Biochemist: Which surface does this nanobody cover on its target, a death-on-curing family toxin from a type II toxin-antitoxin system of the Bacteroidota/Chlorobiota group?

The target sequence is MSRRRREPTWLTVTQAMVLHAETLGLFGGKSGLRDKGLLESAIARPQQIFGYEEDVSLFDLAAGYCYGLCRNHPFVDGNKRTGVLLIRAFLFMNGFSFVPVEAETVTMIEMVASDEITEASLSEWIEQSSKKRGSKKR

The starting nanobody is QVQLQESGGGLVQPGGSLRLSCAASGSISSLTKIGWYRQAPGKQREPVAISKLSGSLEYAEPVKGRFTISRDNAQNKVYLQMNSLKPEDTAVYYCWLLDLSSSSESWGQGTQVTVSS

The two are predicted to dock like this:
């Protein structure tokens, strides 16, 4: 008897705002939110994908967060860096550590921002850069 | 909710050093933002040093080069090494934690640091 796939733990708009604050200096200015609706849309999209598609992996959903944020561009600054932090936070909350090579990360995120990579290719790279937690006793 | 307990405060002469410790009752992880705030008499509480979710360390401008934050996730501790202390560093120092996973924030009770001759 097969089970229905387990619903992941989702990121919230509040958590995305906290992660965006990481891209600002400790004593920097206010969050530069350009469009709250674009942020809400980017954060909601992975849940919508999960609801409509049967064979969606955690890495597809993580890619959805990052791709959606970078393409919707809801913040004045820090969209690319926030996109990377969304991947890391989402996967960690769902049992995976995202441990990419830094130089590859810069390249991949620039390609997302310039529309030079598909969301599926981003997902593949995320998977290759991730490890399941608990395989190392911690 | 994680409980925080500071130690290491005290009276020290200008130019001296102190090391503050903060013990967390629960696990701290890569999704835990943790650090130190301080409150001087008659002033608002202000951030001093933060170990950010990204892994980077940030310091308030008046303490750059003199204070060093470090963390030991395995032992659930965070430290503040304070060197070249000045009278204006006199304050109650608070350990602070934000856990992204649970969206919870915690404060310690504070430890007094007094810098005077």
């Amino acid at each position: 008897m097969s089970r229905r796939r387990r619903e992941p733990t989702w990121l919230t708009v509040t958590q995305a705002m906290v992660l965006h604050a990481e891209t600002l200096g400790l004593f920097g200015g206010k969050s530069g939110l350009r469009d709250k609706g674009l942020l809400e849309s980017a954060i909601a999209r992975p849940q919508q994908i999960f609801g409509y598609e049967e064979d969606v992996s955690l890495f597809d959903l993580a890619a959805g967060y990052c791709y959606g944020l970078c393409r919707n561009h809801p913040f004045v600054d820090g969209n690319k860096r926030t996109g990377v932090l969304l991947i890391r936070a989402f996967l960690f909350m769902n049992g995976f550590s995202f441990v990419p090579v830094e130089a590859e990360t810069v390249t991949m995120i620039e390609m997302v921002a310039s529309d030079e990579i598909t969301e599926a290719s981003l997902s593949e790279w995320i998977e290759q850069s991730s490890k399941k937690r608990g395989s190392k006793k911690r | 909710q994680v409980q925080l307990q500071e130690s290491g405060g005290g009276l020290v002469q200008p130019g001296g050093s102190l090391r503050l410790s903060c013990a967390a009752s629960g696990s701290i992880s890569s999704l835990t933002k943790i650090g130190w705030y301080r409150q001087a008499p008659g002033k608002q509480r202000e951030p001093v040093a933060i170990s950010k979710l990204s892994g980077s360390l940030e310091y308030a401008e008046p303490v750059k080069g003199r204070f060093t934050i470090s963390r030991d996730n395995a032992q659930n501790k965070v430290y503040l090494q304070m060197n070249s202390l000045k009278p204006e560093d006199t304050a109650v120092y608070y350990c602070w934690l934000l856990d992204l996973s649970s969206s919870s924030e915690s404060w310690g009770q504070g430890t007094q640091v007094t810098v005077s001759s």

Structural biologist: The surface to watch is mostly helical, with an adjoining loop, though the starting nanobody has no reliable placement on it. Every structure and binding effect here is computed rather than measured. Numbering runs sequentially along each chain, without an antibody scheme.

Biochemist: Take I34->V in the binder's CDR1, where no contacts can be assigned. Is it expected to keep, gain or lose binding?

Structural biologist: Likely to keep it. Removing a methyl group leaves the placement uncertain, and the starting sequence remains the best design so far.

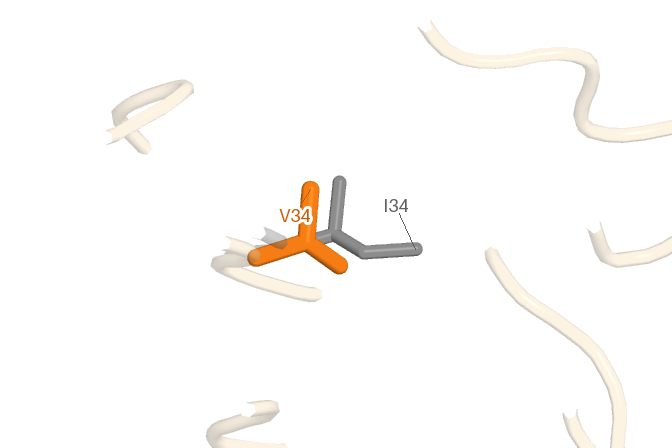
I34->V is shown with the old side chain gray and the new one orange, with no target residue, otherwise blue, close enough to draw. These views use one predicted model apiece and draw its polar contacts as dashes; the text follows the consensus of the predictions, so the two can differ.

Biochemist: My claim is that S103->N, at a CDR3 serine with no dependable contacts, makes a better binder. Agree or disagree?

Structural biologist: Disagree; it is predicted to bind worse. With no trustworthy pose, I cannot say why the larger amide hurts.

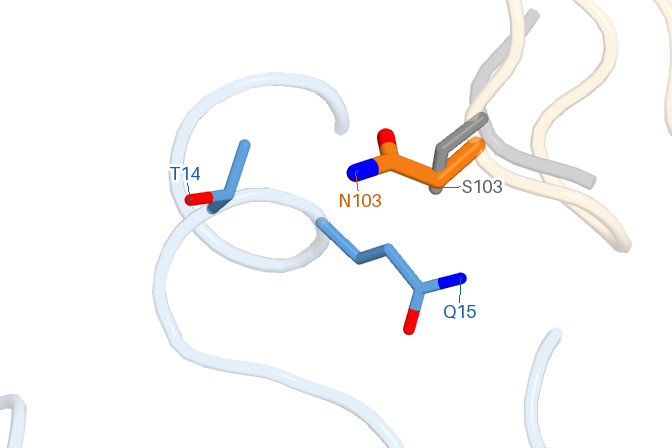
S103->N is shown with target T14 and Q15.

Biochemist: Does E58->I, replacing a CDR2 glutamate whose partners are unknown, leave binding intact?

Structural biologist: No, it impairs predicted binding. A branched hydrocarbon replaces the charge, but the complex stays too uncertain to explain the loss.

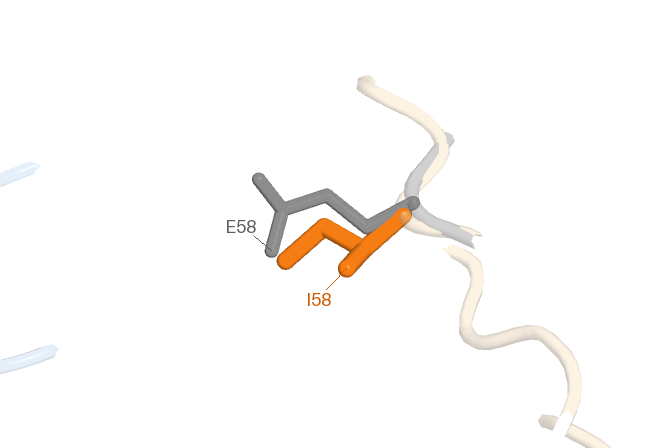
E58->I is shown with the old binder laid onto the new pose and no target residue nearby.

Biochemist: How does L31->S in CDR1, again without assignable contacts, stack up against the best design so far?

Structural biologist: Behind it in the predictions, and still unplaced. Losing hydrophobic surface might be the cost.

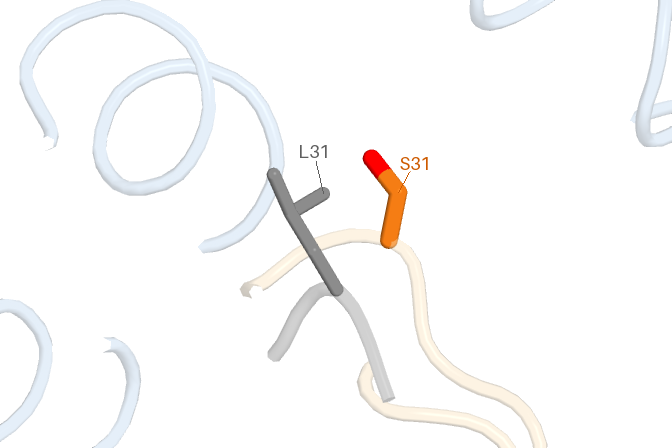
L31->S is shown with the old binder laid onto the new pose and no target residue in range.

Biochemist: Does S54->N, at a CDR2 serine with no established partner, make the binder weaker?

Structural biologist: Yes, weaker as modelled. One polar side chain replaces another, and no settled pose offers a reason.

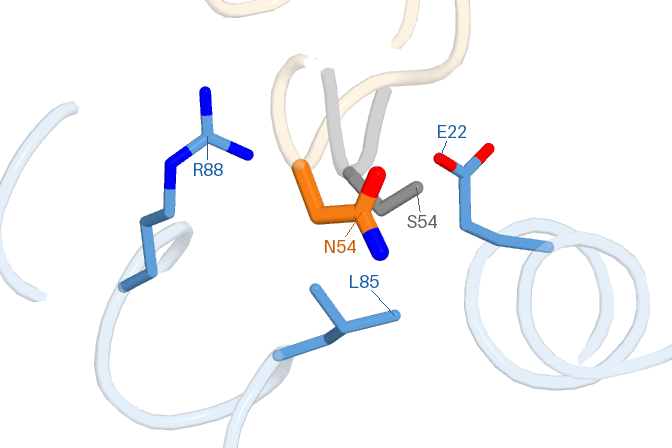
S54->N is shown with target E22, L85 and R88.

Biochemist: S101 in CDR3 has no defined contacts either. Should S101->L keep, gain or lose binding?

Structural biologist: Likely to lose it. The added hydrophobic bulk brings no clear placement to interpret, so we stay with the starting sequence.

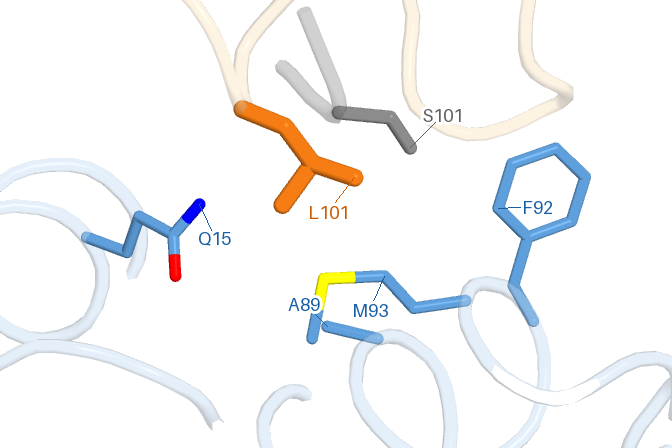
S101->L is shown with target Q15, A89, F92 and M93, the old binder laid onto the new pose.

Biochemist: Suppose I claim that L53->F, at an equally unplaced CDR2 leucine, improves binding. Do you agree?

Structural biologist: Agree, it is predicted to bind far better, and a credible pose appears. F53 rests against target V18, L19 and E22, while its backbone hydrogen-bonds to E22. The broad ring probably covers this helical patch more fully than leucine can. This candidate becomes the best design so far.

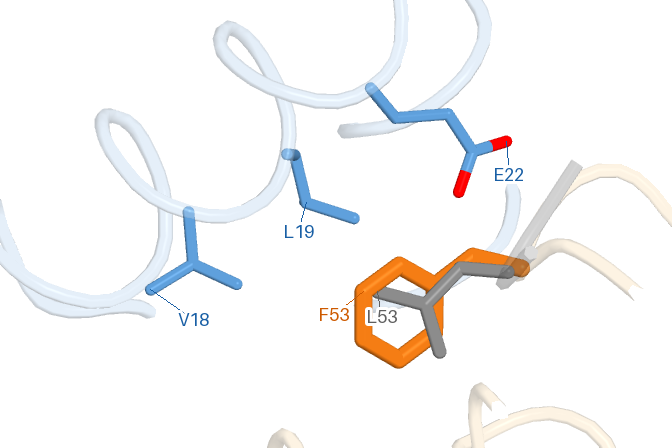
L53->F is shown with target V18, L19 and E22.

Biochemist: In that design, binder L31 nestles against target A89, F92 and M93. Does L31->N leave binding intact?

Structural biologist: No, computed binding drops sharply. The nanobody sits differently, with N31 hydrogen-bonding to target R45. A polar amide presumably suits the nonpolar patch poorly, and the new bond does not compensate.

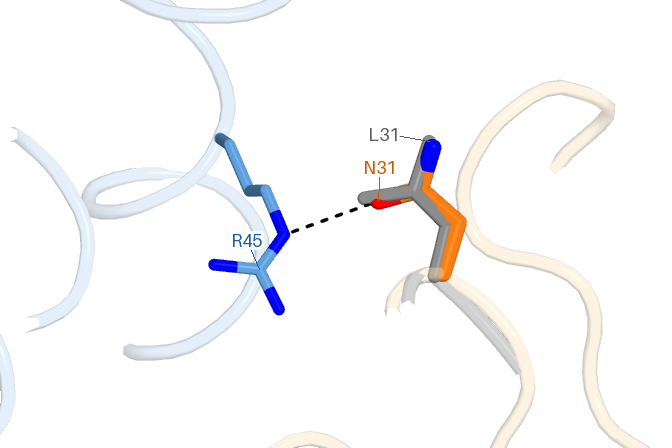
L31->N is shown with target R45, the old binder laid onto the new pose.

Biochemist: How does F53->D compare, replacing the ring that lies on target V18, L19 and E22?

Structural biologist: Far behind in predicted binding, and the pose becomes unreliable. Aspartate removes the ring and would put negative charge beside hydrophobic residues and the target's acidic E22; both probably hurt.

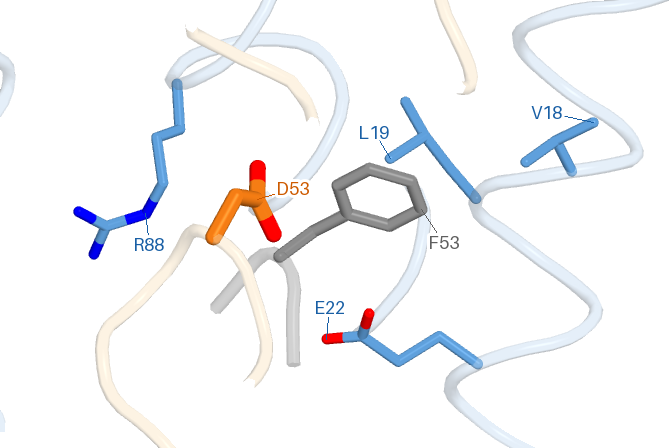
F53->D is shown with target V18, L19, E22 and R88, the variant laid onto the earlier pose.

Biochemist: Back at the leucine contacting target A89, F92 and M93, does L31->D weaken the binder?

Structural biologist: Yes, it is predicted to be much weaker, with no dependable placement. Burying a charge there is likely costly. Serine, asparagine and aspartate all lose, suggesting that this position needs a hydrophobic side chain.

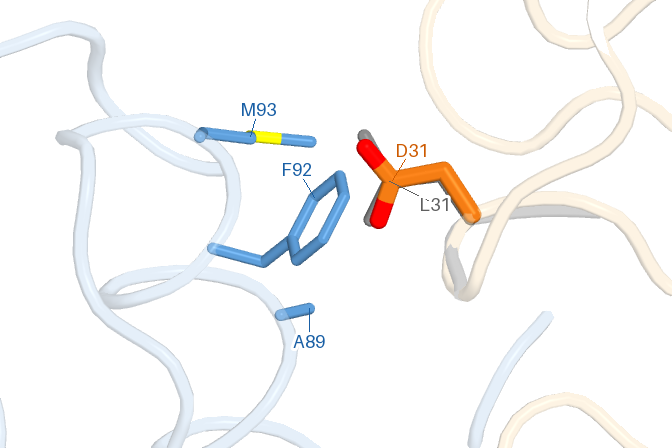
L31->D is shown with target A89, F92 and M93, the variant laid onto the earlier pose.

Biochemist: Binder S101 hydrogen-bonds through its backbone to target Q15. Would you expect S101->D to keep, gain or lose binding?

Structural biologist: Likely to keep it. D101 only grazes target Q15 and M93, and the hydrogen bond disappears at no evident net cost. Serine stays.

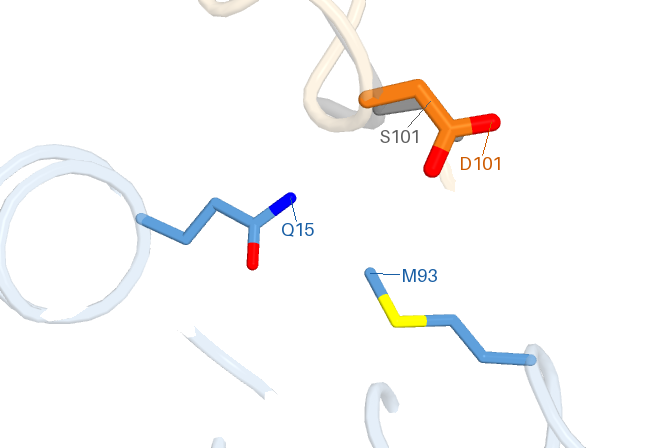
S101->D is shown with target Q15 and M93.

Biochemist: K33 in CDR1 just brushes target E22. I propose that K33->R binds better. Agree or disagree?

Structural biologist: Disagree; modelled binding is far worse. Arginine also only skims E22, while binder K52 gains a hydrogen bond to that residue's backbone. The charge is unchanged, and these contacts do not explain so large a loss.

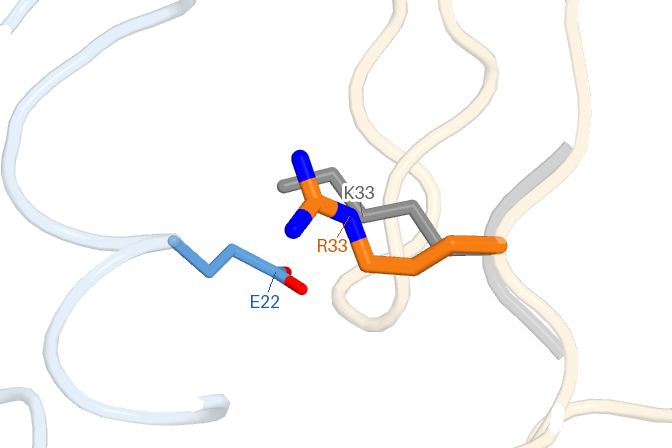
K33->R is shown with target E22.

Biochemist: Binder S54 hydrogen-bonds to target E22 through both backbone and side chain. Does binding survive S54->W?

Structural biologist: Yes, and it is predicted to improve. W54 lies against target L19, L85, R88 and A89, and binder K33 now presses on target E22. Binder L31 loses its packing with target A89, as does binder L98 with target V18. The large indole, reaching across neighbouring helical surfaces, plausibly outweighs those losses and the serine's hydrogen bonds. W54 joins F53 in the best design so far.

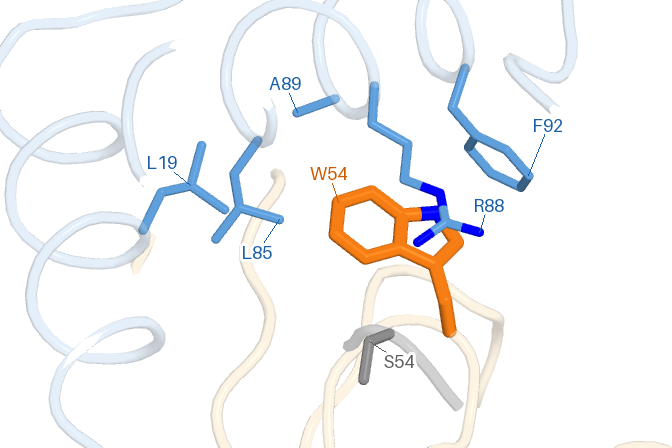
S54->W is shown with target L19, L85, R88, A89 and F92, the old binder laid onto the new pose.

Biochemist: I50 in CDR2 leans on L26 in the target's loop. How does I50->F measure up?

Structural biologist: Roughly level in the predictions. F50 meets the same leucine, while binder F53 loses its packing against target L19. The extra bulk seems to buy nothing, so isoleucine stays.

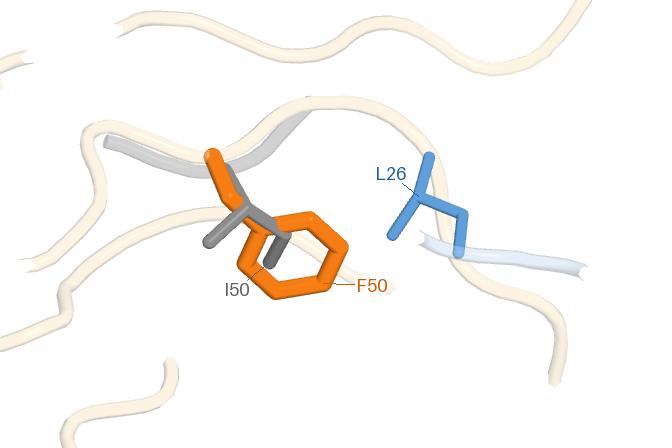
I50->F is shown with target L26.

Biochemist: Binder S103 makes only glancing contact with target T14 and Q15. Does S103->G make the binder weaker?

Structural biologist: Yes, weaker as computed. Glycine has no persistent target contact, although binder E58 gains packing against target F27. Glycine might loosen CDR3, but asparagine also loses here, so serine's small polar side chain may simply fit best.

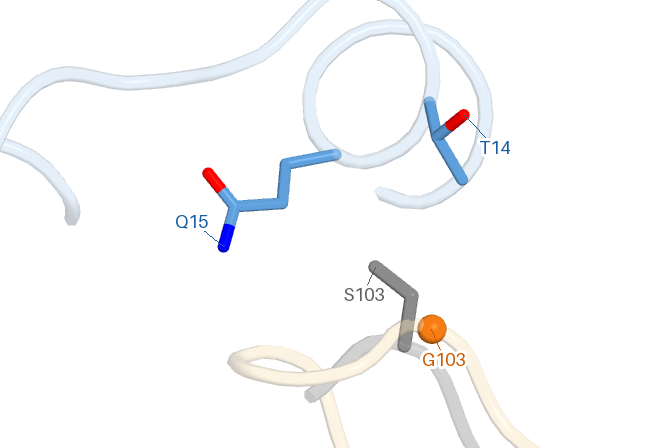
S103->G is shown with target T14 and Q15.

Biochemist: K52 in CDR2 lies along target E22. Is K52->Q expected to keep, gain or lose binding?

Structural biologist: Likely to lose it. Glutamine still contacts E22, but that target residue loses its packing with binder K33 and its hydrogen bond to the backbone of binder F53. Lysine's positive charge may help organize this cluster, and it stays.

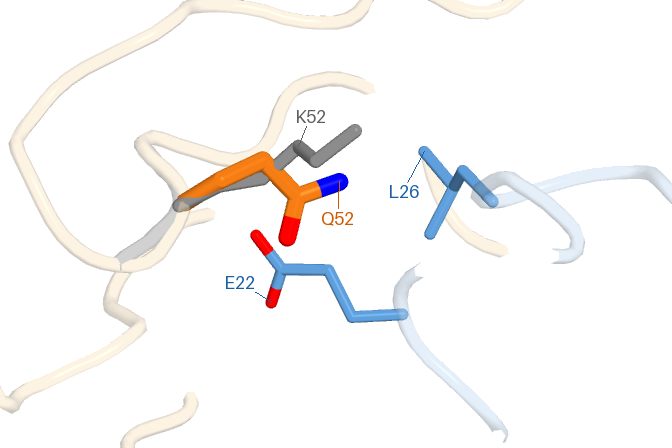
K52->Q is shown with target E22 and L26.

Biochemist: Consider S101->E, at the serine whose backbone bonds to target Q15. If I call it a better binder, do you agree?

Structural biologist: Agree, it is predicted to bind better, and it is carried forward. E101 keeps that backbone bond, and binder E58 gains packing against target F27. Glutamate's extra length may accommodate a charge while preserving the bond that aspartate loses. That is tentative, since aspartate and the unfavorable leucine belong to earlier backgrounds, and serine makes the same bond.

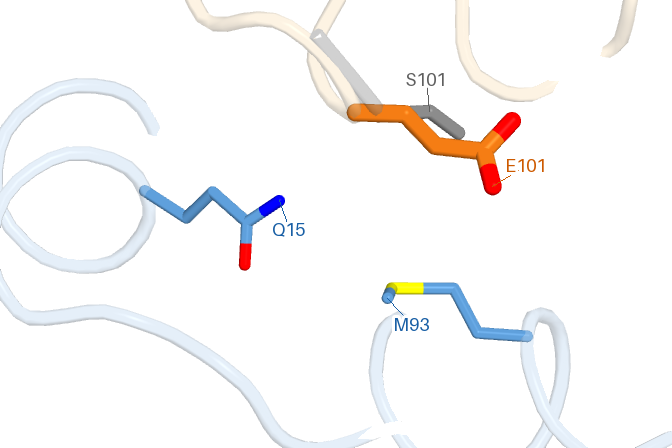
S101->E is shown with target Q15 and M93.

Biochemist: Which design is best overall?

Structural biologist: The one carrying L53->F + S54->W + S101->E. It has a confidently modelled interface and is predicted to bind far better than the start.

Its sequence is QVQLQESGGGLVQPGGSLRLSCAASGSISSLTKIGWYRQAPGKQREPVAISKFWGSLEYAEPVKGRFTISRDNAQNKVYLQMNSLKPEDTAVYYCWLLDLESSSESWGQGTQVTVSS

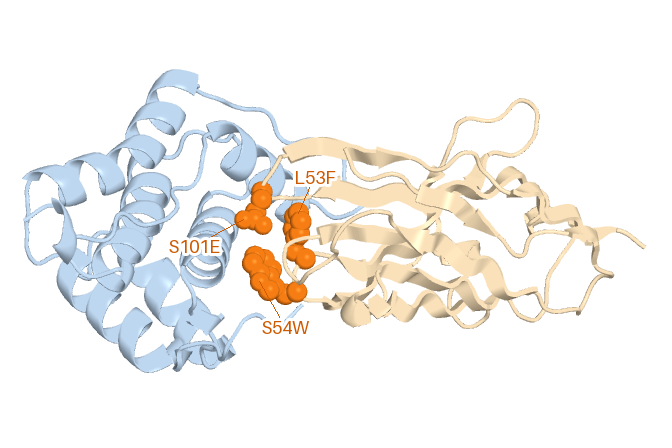
The final complex shows the target in pale blue and the binder in pale orange, with side chains that differ from the start as orange spheres.

Biochemist: What does this target want from a binder?

Structural biologist: The predictions favor hydrophobic cover for its helices. That means an aromatic F53 over target V18 and L19, a large W54 against target R88 and A89, and a nonpolar L31 on target F92 and M93. They also favor lysines at binder positions 33 and 52 around target E22, with K33 forming a salt bridge.

In CDR3, L98 and L100 cover target V18, while the backbones of L100 and E101 hydrogen-bond to target Q15. Glutamate is preferred at 101 and serine at 103. The target's loop around L26 and F27 meets binder I50 and E58, along with framework P47 and A60, and E58 hydrogen-bonds to the backbone of target L26.

In the binder, the predictions argue against polar residues at 31, aspartate at 53, asparagine at 54, and exchanging K33 for arginine or K52 for glutamine. Isoleucine at 58 and leucine at 101 are also disfavored, though without a reliable pose to say why. Added hydrophobic bulk is favored at 53 and 54, where a ring can lie against the target's helices.